Reading a nanobody interface against a DUF2007 protein

The starting design was a nanobody whose CDR2 lay along a helix of its target, a DUF2007 domain-containing protein from Verrucomicrobiaceae, while CDR3 reached a neighbouring strand and loop. Every structure and binding effect here was computed, and none was measured.

Target sequence: MRMLYKSHRSEIIGLYQSHLETLGIETMLKNQFTEGTWSTDPDCPELWVLDSQQYEQAVVALQQLGVS

Starting nanobody: QVQLQESGGGLVQAGGSLRLSCAASGRTDSIIIMGWFRQAPGKEREFVATISMKVDVTYYTDSVKGRFTISRDNAKNTVYLQMNSLKPDDTAVYYCAAIDLSSHLDSGSDSYDYWGQGTQVTVSS

Structure prediction before any mutation:
């Protein structure tokens, strides 16, 4: 497993996960829920690629969402 | 500068449908994500749905999955929220919001840079 992206916005993590899984890249969420409220928790939600060999492919896929 | 203008709100009976629109104007070429939030009286603003402006991908809060559909028309710089099977709990002011590319550059600091004025949706039982 390899960490790909962090955001305090879980909806952004969810959007990115949906994109990667459509492309056949399996992912896992970490810190989706922590003790305390998610809006005040300093832990960021994390998106992880399960197969480290797909990491570079996943990086390229995320670039499609934010940069040209 | 980007301006967002919502429309399509109104009064509808439970089980009914509404379609919201959000037209973006100004310098829209750097907008990467648009979405809908809602705020009921006395409650915090909550996420409803989001859509990428670059690829065909969407995400929804659990309470609206299967009932609401977000879509976009890039030629018109407009995002839509089709709301079906409406419930009284969906009553709120609905806000359109957008993320600029610059806010995406810092991991963990994504924020919505632009907001519309809101449109009222009222669902009666």
């Amino acid at each position: 497993m390899r960490m790909l992206y962090k955001s305090h916005r879980s909806e952004i993590i969810g959007l990115y996960q949906s994109h990667l899984e459509t492309l056949g890249i399996e992912t896992m969420l970490k810190n989706q829920f922590t003790e305390g409220t998610w809006s005040t928790d300093p832990d960021c939600p994390e998106l992880w690629v399960l197969d480290s060999q797909q990491y570079e492919q996943a990086v390229v896929a995320l670039q499609q969402l934010g940069v040209s | 500068q980007v301006q967002l203008q919502e429309s399509g709100g109104g009064l509808v009976q439970a089980g009914g449908s509404l379609r919201l629109s959000c037209a973006a104007s100004g310098r829209t070429d750097s907008i990467i994500i648009m979405g809908w939030f809602r705020q009921a009286p006395g409650k915090e603003r909550e996420f409803v749905a989001t859509i990428s402006m670059k690829v065909d991908v969407t995400y929804y809060t659990d309470s609206v999955k299967g009932r609401f559909t977000i879509s976009r028309d890039n030629a018109k710089n407009t995002v839509y929220l089709q709301m079906n099977s409406l419930k009284p709990d969906d009553t709120a002011v609905y806000y359109c919001a957008a993320i600029d590319l610059s806010s995406h550059l810092d991991s963990g600091s994504d924020s919505y840079d632009y907001w519309g004025q809101g449109t009222q949706v009222t669902v009666s039982s």

Residues are numbered sequentially along each chain, without an antibody scheme. Mutated residues always belong to the nanobody, and the partners they contact belong to the target. Nanobody I33, F47, T50, V55, V57, Y59 and I99 covered the target helix from E11 to H19, while H104, D110 and Y112 made hydrogen bonds. Each variant was built on the incumbent, the best design so far.

I33L+Y59N+I99A altered CDR1's I33, which rested on target I12 and L15, CDR2's Y59, on E11, G14 and L15, and CDR3's I99, on I12. In this variant, the predicted interaction was greatly weakened. No reliable pose emerged. Shrinking two side chains may have uncovered the helix's hydrophobic face.

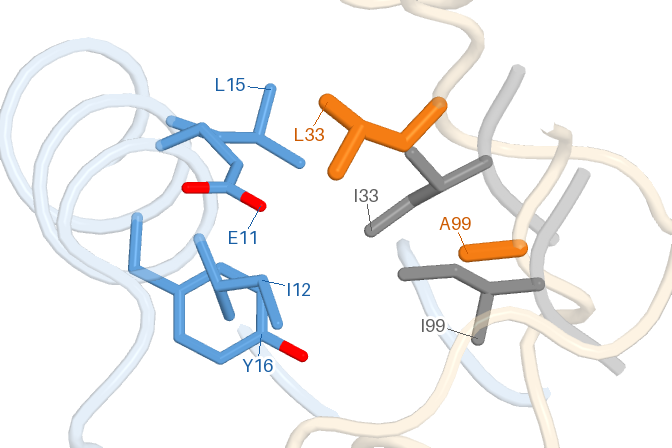
I33L and I99A near target E11, I12, L15 and Y16, with old side chains gray, new ones orange and target residues blue. The close-ups each come from a single predicted structure, whose polar contacts are dashed; the text follows the consensus of the predictions, so the two can differ.

V57L+H104N+D110Y changed V57, which lay against target L15, S18 and H19, and two hydrogen-bonding CDR3 residues: H104, bonded to Y5 and Y16, and D110, bonded to Y5 and S7. Following these mutations, predicted binding was reduced. The pose was uncertain, but tyrosine seemed a poor substitute for a compact carboxylate accepting bonds from hydroxyls.

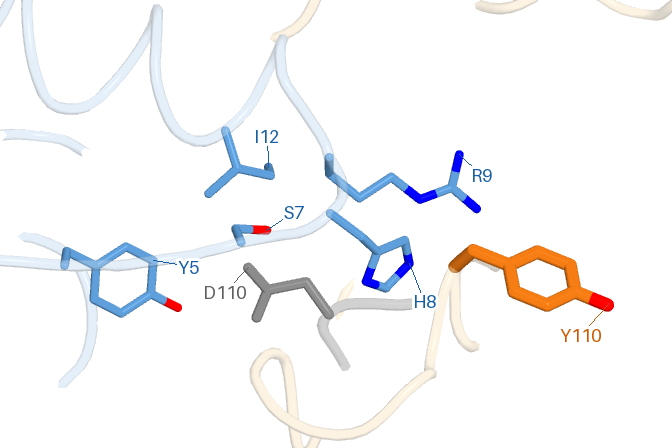
D110Y, overlaid on the earlier pose, near target Y5, S7 and R9.

V57R+Y59L+D110N replaced both CDR2 residues lying over target L15 and neutralized the aspartate beside R9. Judged against the incumbent, the modelled hold was far looser. Without a dependable pose, burying arginine's charge against leucine was only one possible cause.

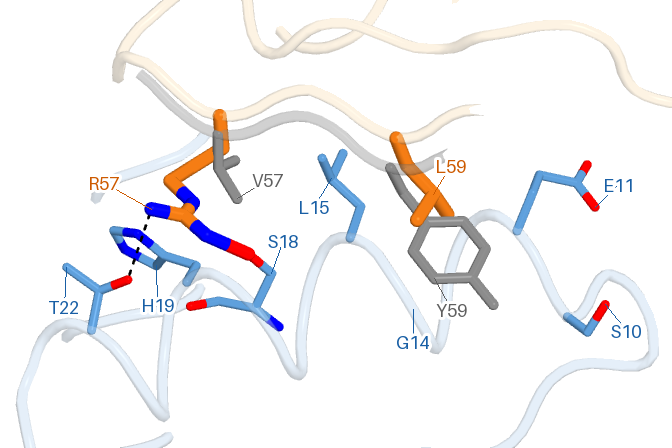
V57R and Y59L near target E11, G14, L15 and H19.

T50K+T58M+Y112P involved T50, against target E11 and L15, T58, which grazed L15 and S18, and Y112, which leaned on R9 and hydrogen-bonded to E11. Predicted affinity afterwards was sharply reduced. The nanobody could not be placed confidently. Lysine may have crowded the helix, and proline could not supply tyrosine's hydrogen bond.

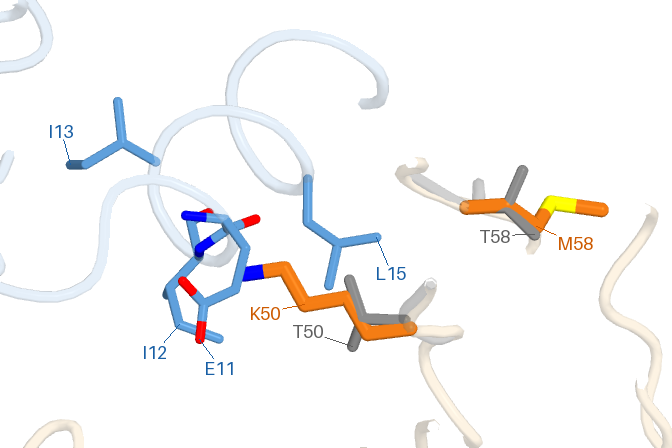
T50K and T58M, overlaid on the earlier pose, near target E11 and L15.

V57N+S109T+Y112D put polar residues in place of the helix-facing V57 and of Y112, beside target R9 and E11; S109 had no lasting partner. Here, modelled binding worsened. No trustworthy pose resulted, though aspartate might have repelled target E11.

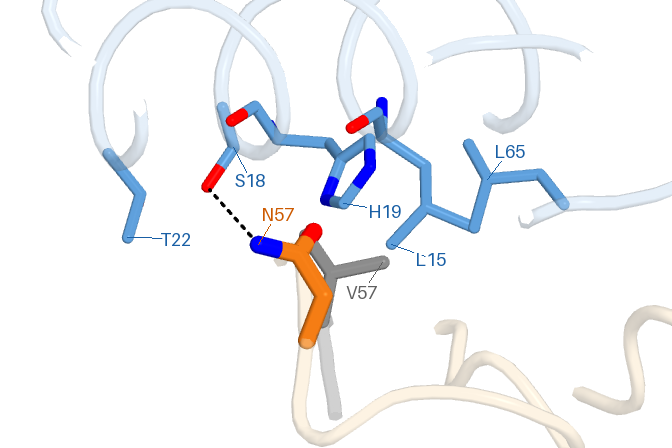
V57N near target L15, S18 and H19.

L101I+S111E changed CDR3's L101, which touched target G66, and S111, which had no stable contact. In this variant, the predicted interaction was strengthened, and it became the incumbent. I101 still met G66, E111 formed a salt bridge with target R9, and nanobody I33 gained contact with Y16. The charge pair was a plausible reason, though neither mutation was tested alone.

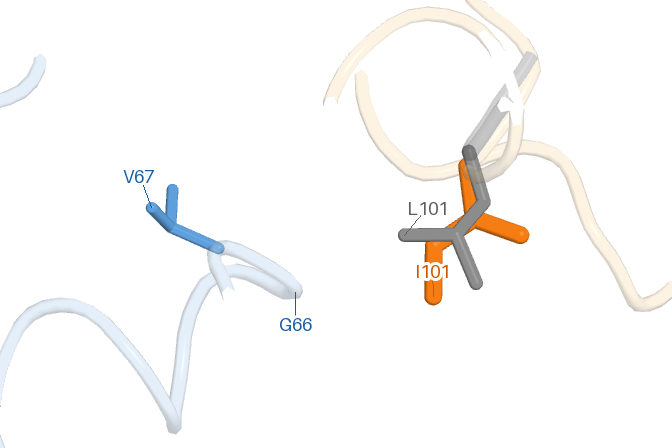
L101I near target G66 and V67.

K54A+G108D replaced CDR2's K54, against target L65, and CDR3's G108, whose backbone hydrogen-bonded to that of K6. Following this pair, computed binding was reduced. A54 touched L65 and S68, while D108 met W38 but lacked the backbone bond. That loss may have mattered, as may the lost contacts of nanobody I33 with Y16 and V57 with S18.

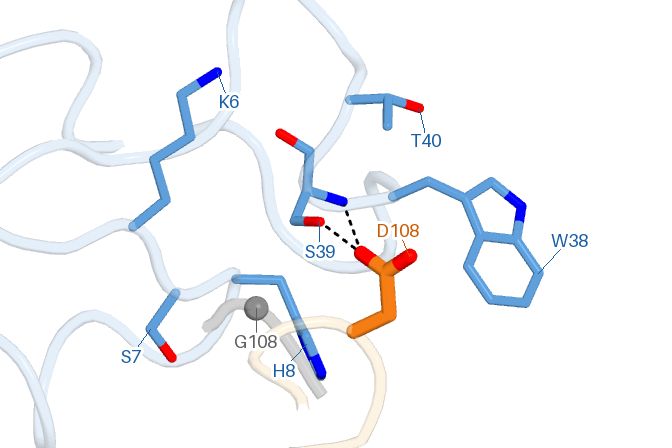
G108D near target K6, H8 and W38.

Y59A+H104I+G108S altered Y59 on the target helix, G108 beside K6, and H104, which now only brushed Y5, Y16, V67 and S68. Against the incumbent, the predicted hold was much looser. No pose was convincing. Alanine probably left bare the surface around target G14, where the absence of a side chain makes room for a flat ring.

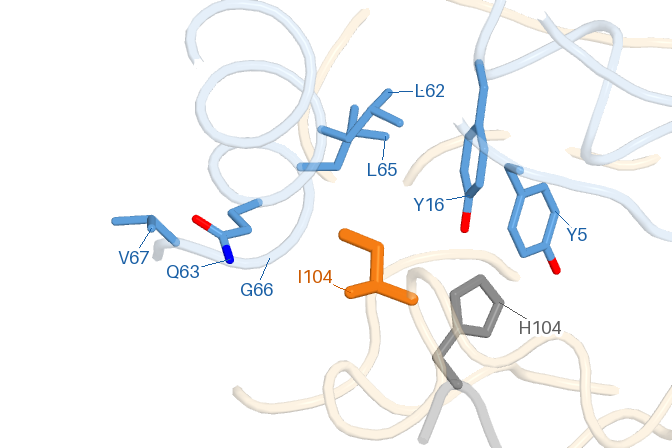
H104I near target Y5, Y16 and V67.

T58Y+Y59L+I99Y changed Y59 again, along with T58 and I99, both by then in only light contact with the target helix. Modelled affinity after these mutations was reduced. Y58 stayed peripheral and Y99 settled on target I12, but L59 kept only E11 and G14. Nanobody T50 also left L15, so poorer coverage of that leucine was a likely cost.

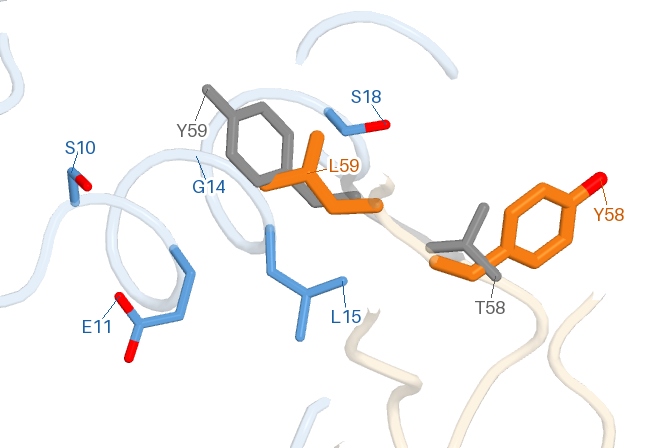
Y59L and T58Y near target E11, G14, L15 and S18.

V55I+V57P+E111S replaced V55, against target H19, Q64 and L65, the nearby V57, and E111, the partner of R9. With this combination, predicted binding worsened. I55 kept valine's partners, P57 traded S18 for L65, and S111 made no lasting contact. Losing the salt bridge may have contributed, as may proline's constraint on CDR2.

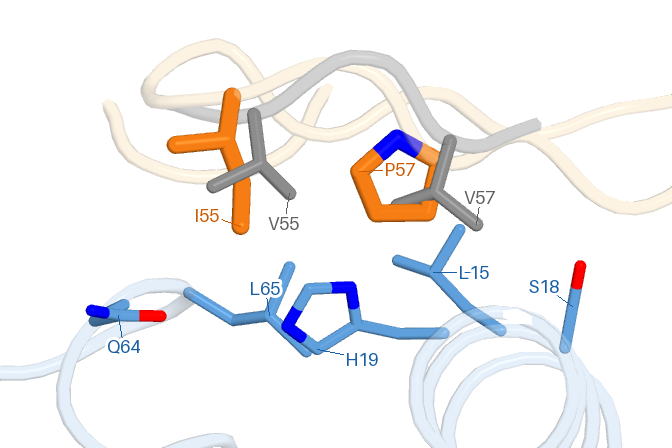
V57P and V55I near target L15, H19, Q64 and L65.

V57F+T58V changed two CDR2 neighbours, one seated on target L15, S18 and H19, the other at the edge of that patch. In this variant, the computed interaction was greatly weakened. The pose was unresolved; phenylalanine may have been too bulky for valine's place.

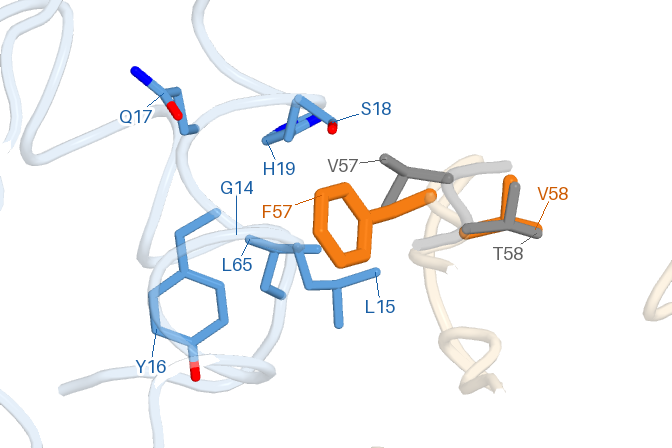
V57F and T58V, overlaid on the earlier pose, near target L15, S18 and H19.

I33Y+E111T replaced I33, on target I12, L15 and Y16, and the glutamate paired with R9. Following these mutations, predicted binding was much reduced. Y33 kept its partners and added a hydrogen bond to Y16, while T111 had a backbone-mediated bond to R9 in place of the salt bridge. Elsewhere, nanobody V55 lost H19, V57 lost S18 and D110 lost its bond to Y5, suggesting that the larger ring had displaced its neighbours.

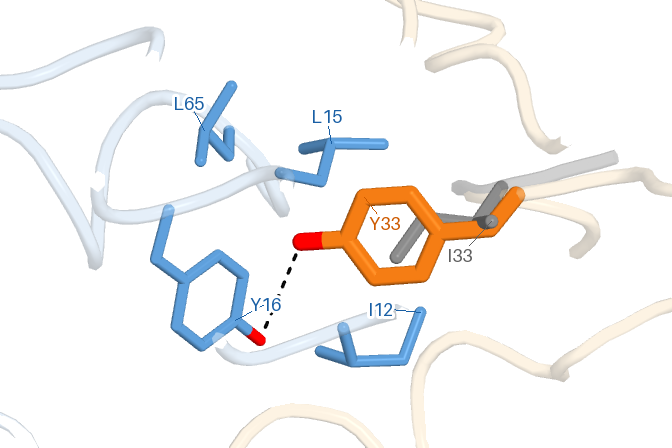
I33Y near target I12, L15 and Y16.

V55L+V57T+E111S altered the two valines flanking target H19 and the glutamate facing R9. Judged against the incumbent, the modelled hold was far looser. T57 kept valine's contacts and hydrogen-bonded to H19, but L55 lost H19 and the salt bridge vanished. The earlier E111S variant had suffered less, so leucine's shape or threonine's polarity probably added to the cost.

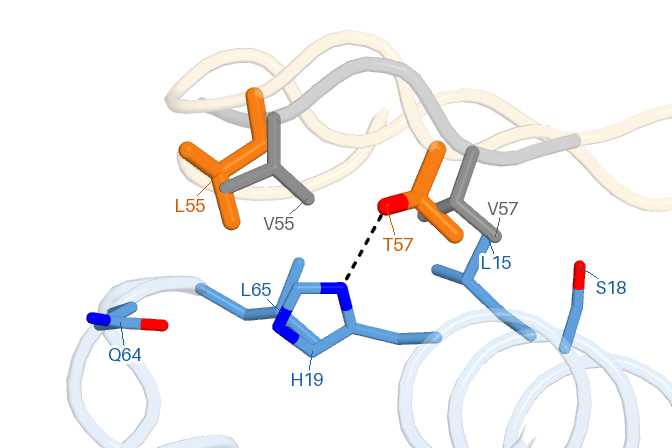
V57T and V55L near target L15, H19 and L65.

H104R+L105K+S109Y changed three loosely engaged CDR3 residues: H104 near target Y5 and Y16, L105 skimming S68, and S109 without a partner. Predicted affinity afterwards was improved, making this the incumbent. R104 hydrogen-bonded to target Y5, Y109 brushed H8, and K105 had no regular contact. Arginine's reach may have restored a bond that histidine no longer held.

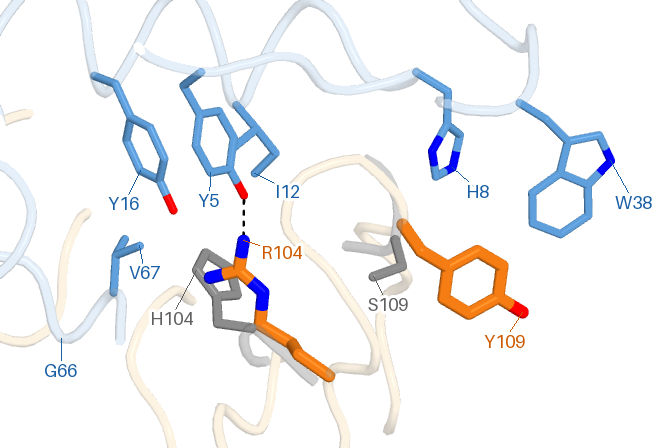
H104R and S109Y near target Y5, H8 and Y16.

T58S+S103L+G108W changed the peripheral T58, the unengaged S103, and G108, by then only skirting target K6, S7 and H8. Here, computed binding improved, and the variant became the incumbent. S58 and L103 added no contacts, but W108 lay against target K6, H8, T40 and C44 and formed backbone hydrogen bonds with H8. The broad indole, filling space that glycine left empty, was the likeliest contributor.

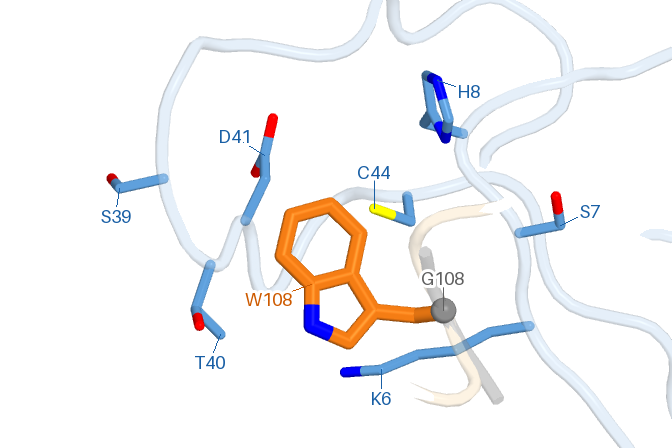
G108W near target K6, H8, T40 and C44.

S58I+E111W+Y112L replaced S58, at the helix's edge, E111, now only lightly touching target R9, and Y112, still on R9 and bonded to E11. In this variant, the predicted interaction was greatly weakened. I58 gained a backbone-mediated bond to S18 and W111 stayed marginal, while L112 kept R9 but lost the bond to E11. Nanobody R104 lost its bond to Y5 and W108 its backbone pairing with H8, suggesting a wider disturbance of CDR3.

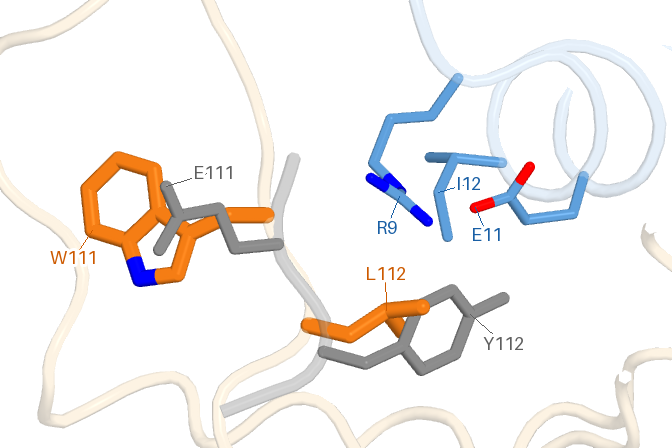
Y112L and E111W near target R9, E11 and I12.

The best design therefore carried T58S+L101I+S103L+H104R+L105K+G108W+S109Y+S111E. It was predicted to bind far better than the start, with moderate confidence in its interface.

Final nanobody: QVQLQESGGGLVQAGGSLRLSCAASGRTDSIIIMGWFRQAPGKEREFVATISMKVDVSYYTDSVKGRFTISRDNAKNTVYLQMNSLKPDDTAVYYCAAIDISLRKDSWYDEYDYWGQGTQVTVSS

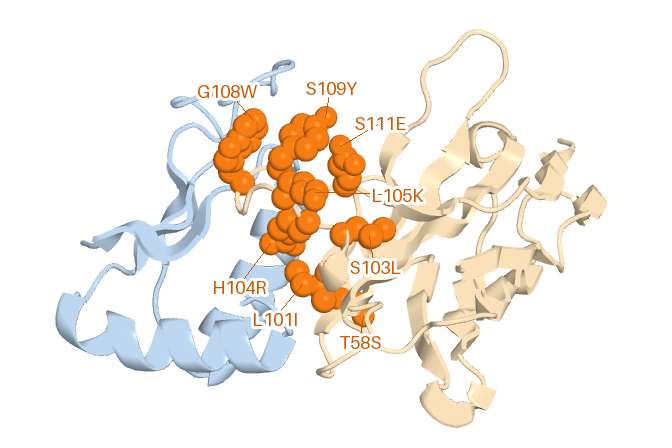
The final complex, with the target pale blue, the nanobody pale orange and mutated side chains as orange spheres.

On the target's helical face, around I12, L15 and H19, the predictions favored keeping the nanobody's compact hydrophobic I33, V55, V57 and I99, with an aromatic Y59 over target G14. Along the target's strand and loop, they favored nanobody D110 bonding to Y5 and S7, Y112 spanning R9 and E11, a long hydrogen-bond donor at 104 and a large aromatic at 108. An acid at 111 appeared helpful, although its salt bridge later faded. They disfavored variants that shrank Y59, enlarged I33, replaced Y112, or put bulk, polarity or proline at 57, even when new hydrogen bonds appeared. Because mutations always came in groups, each of these preferences remained an inference.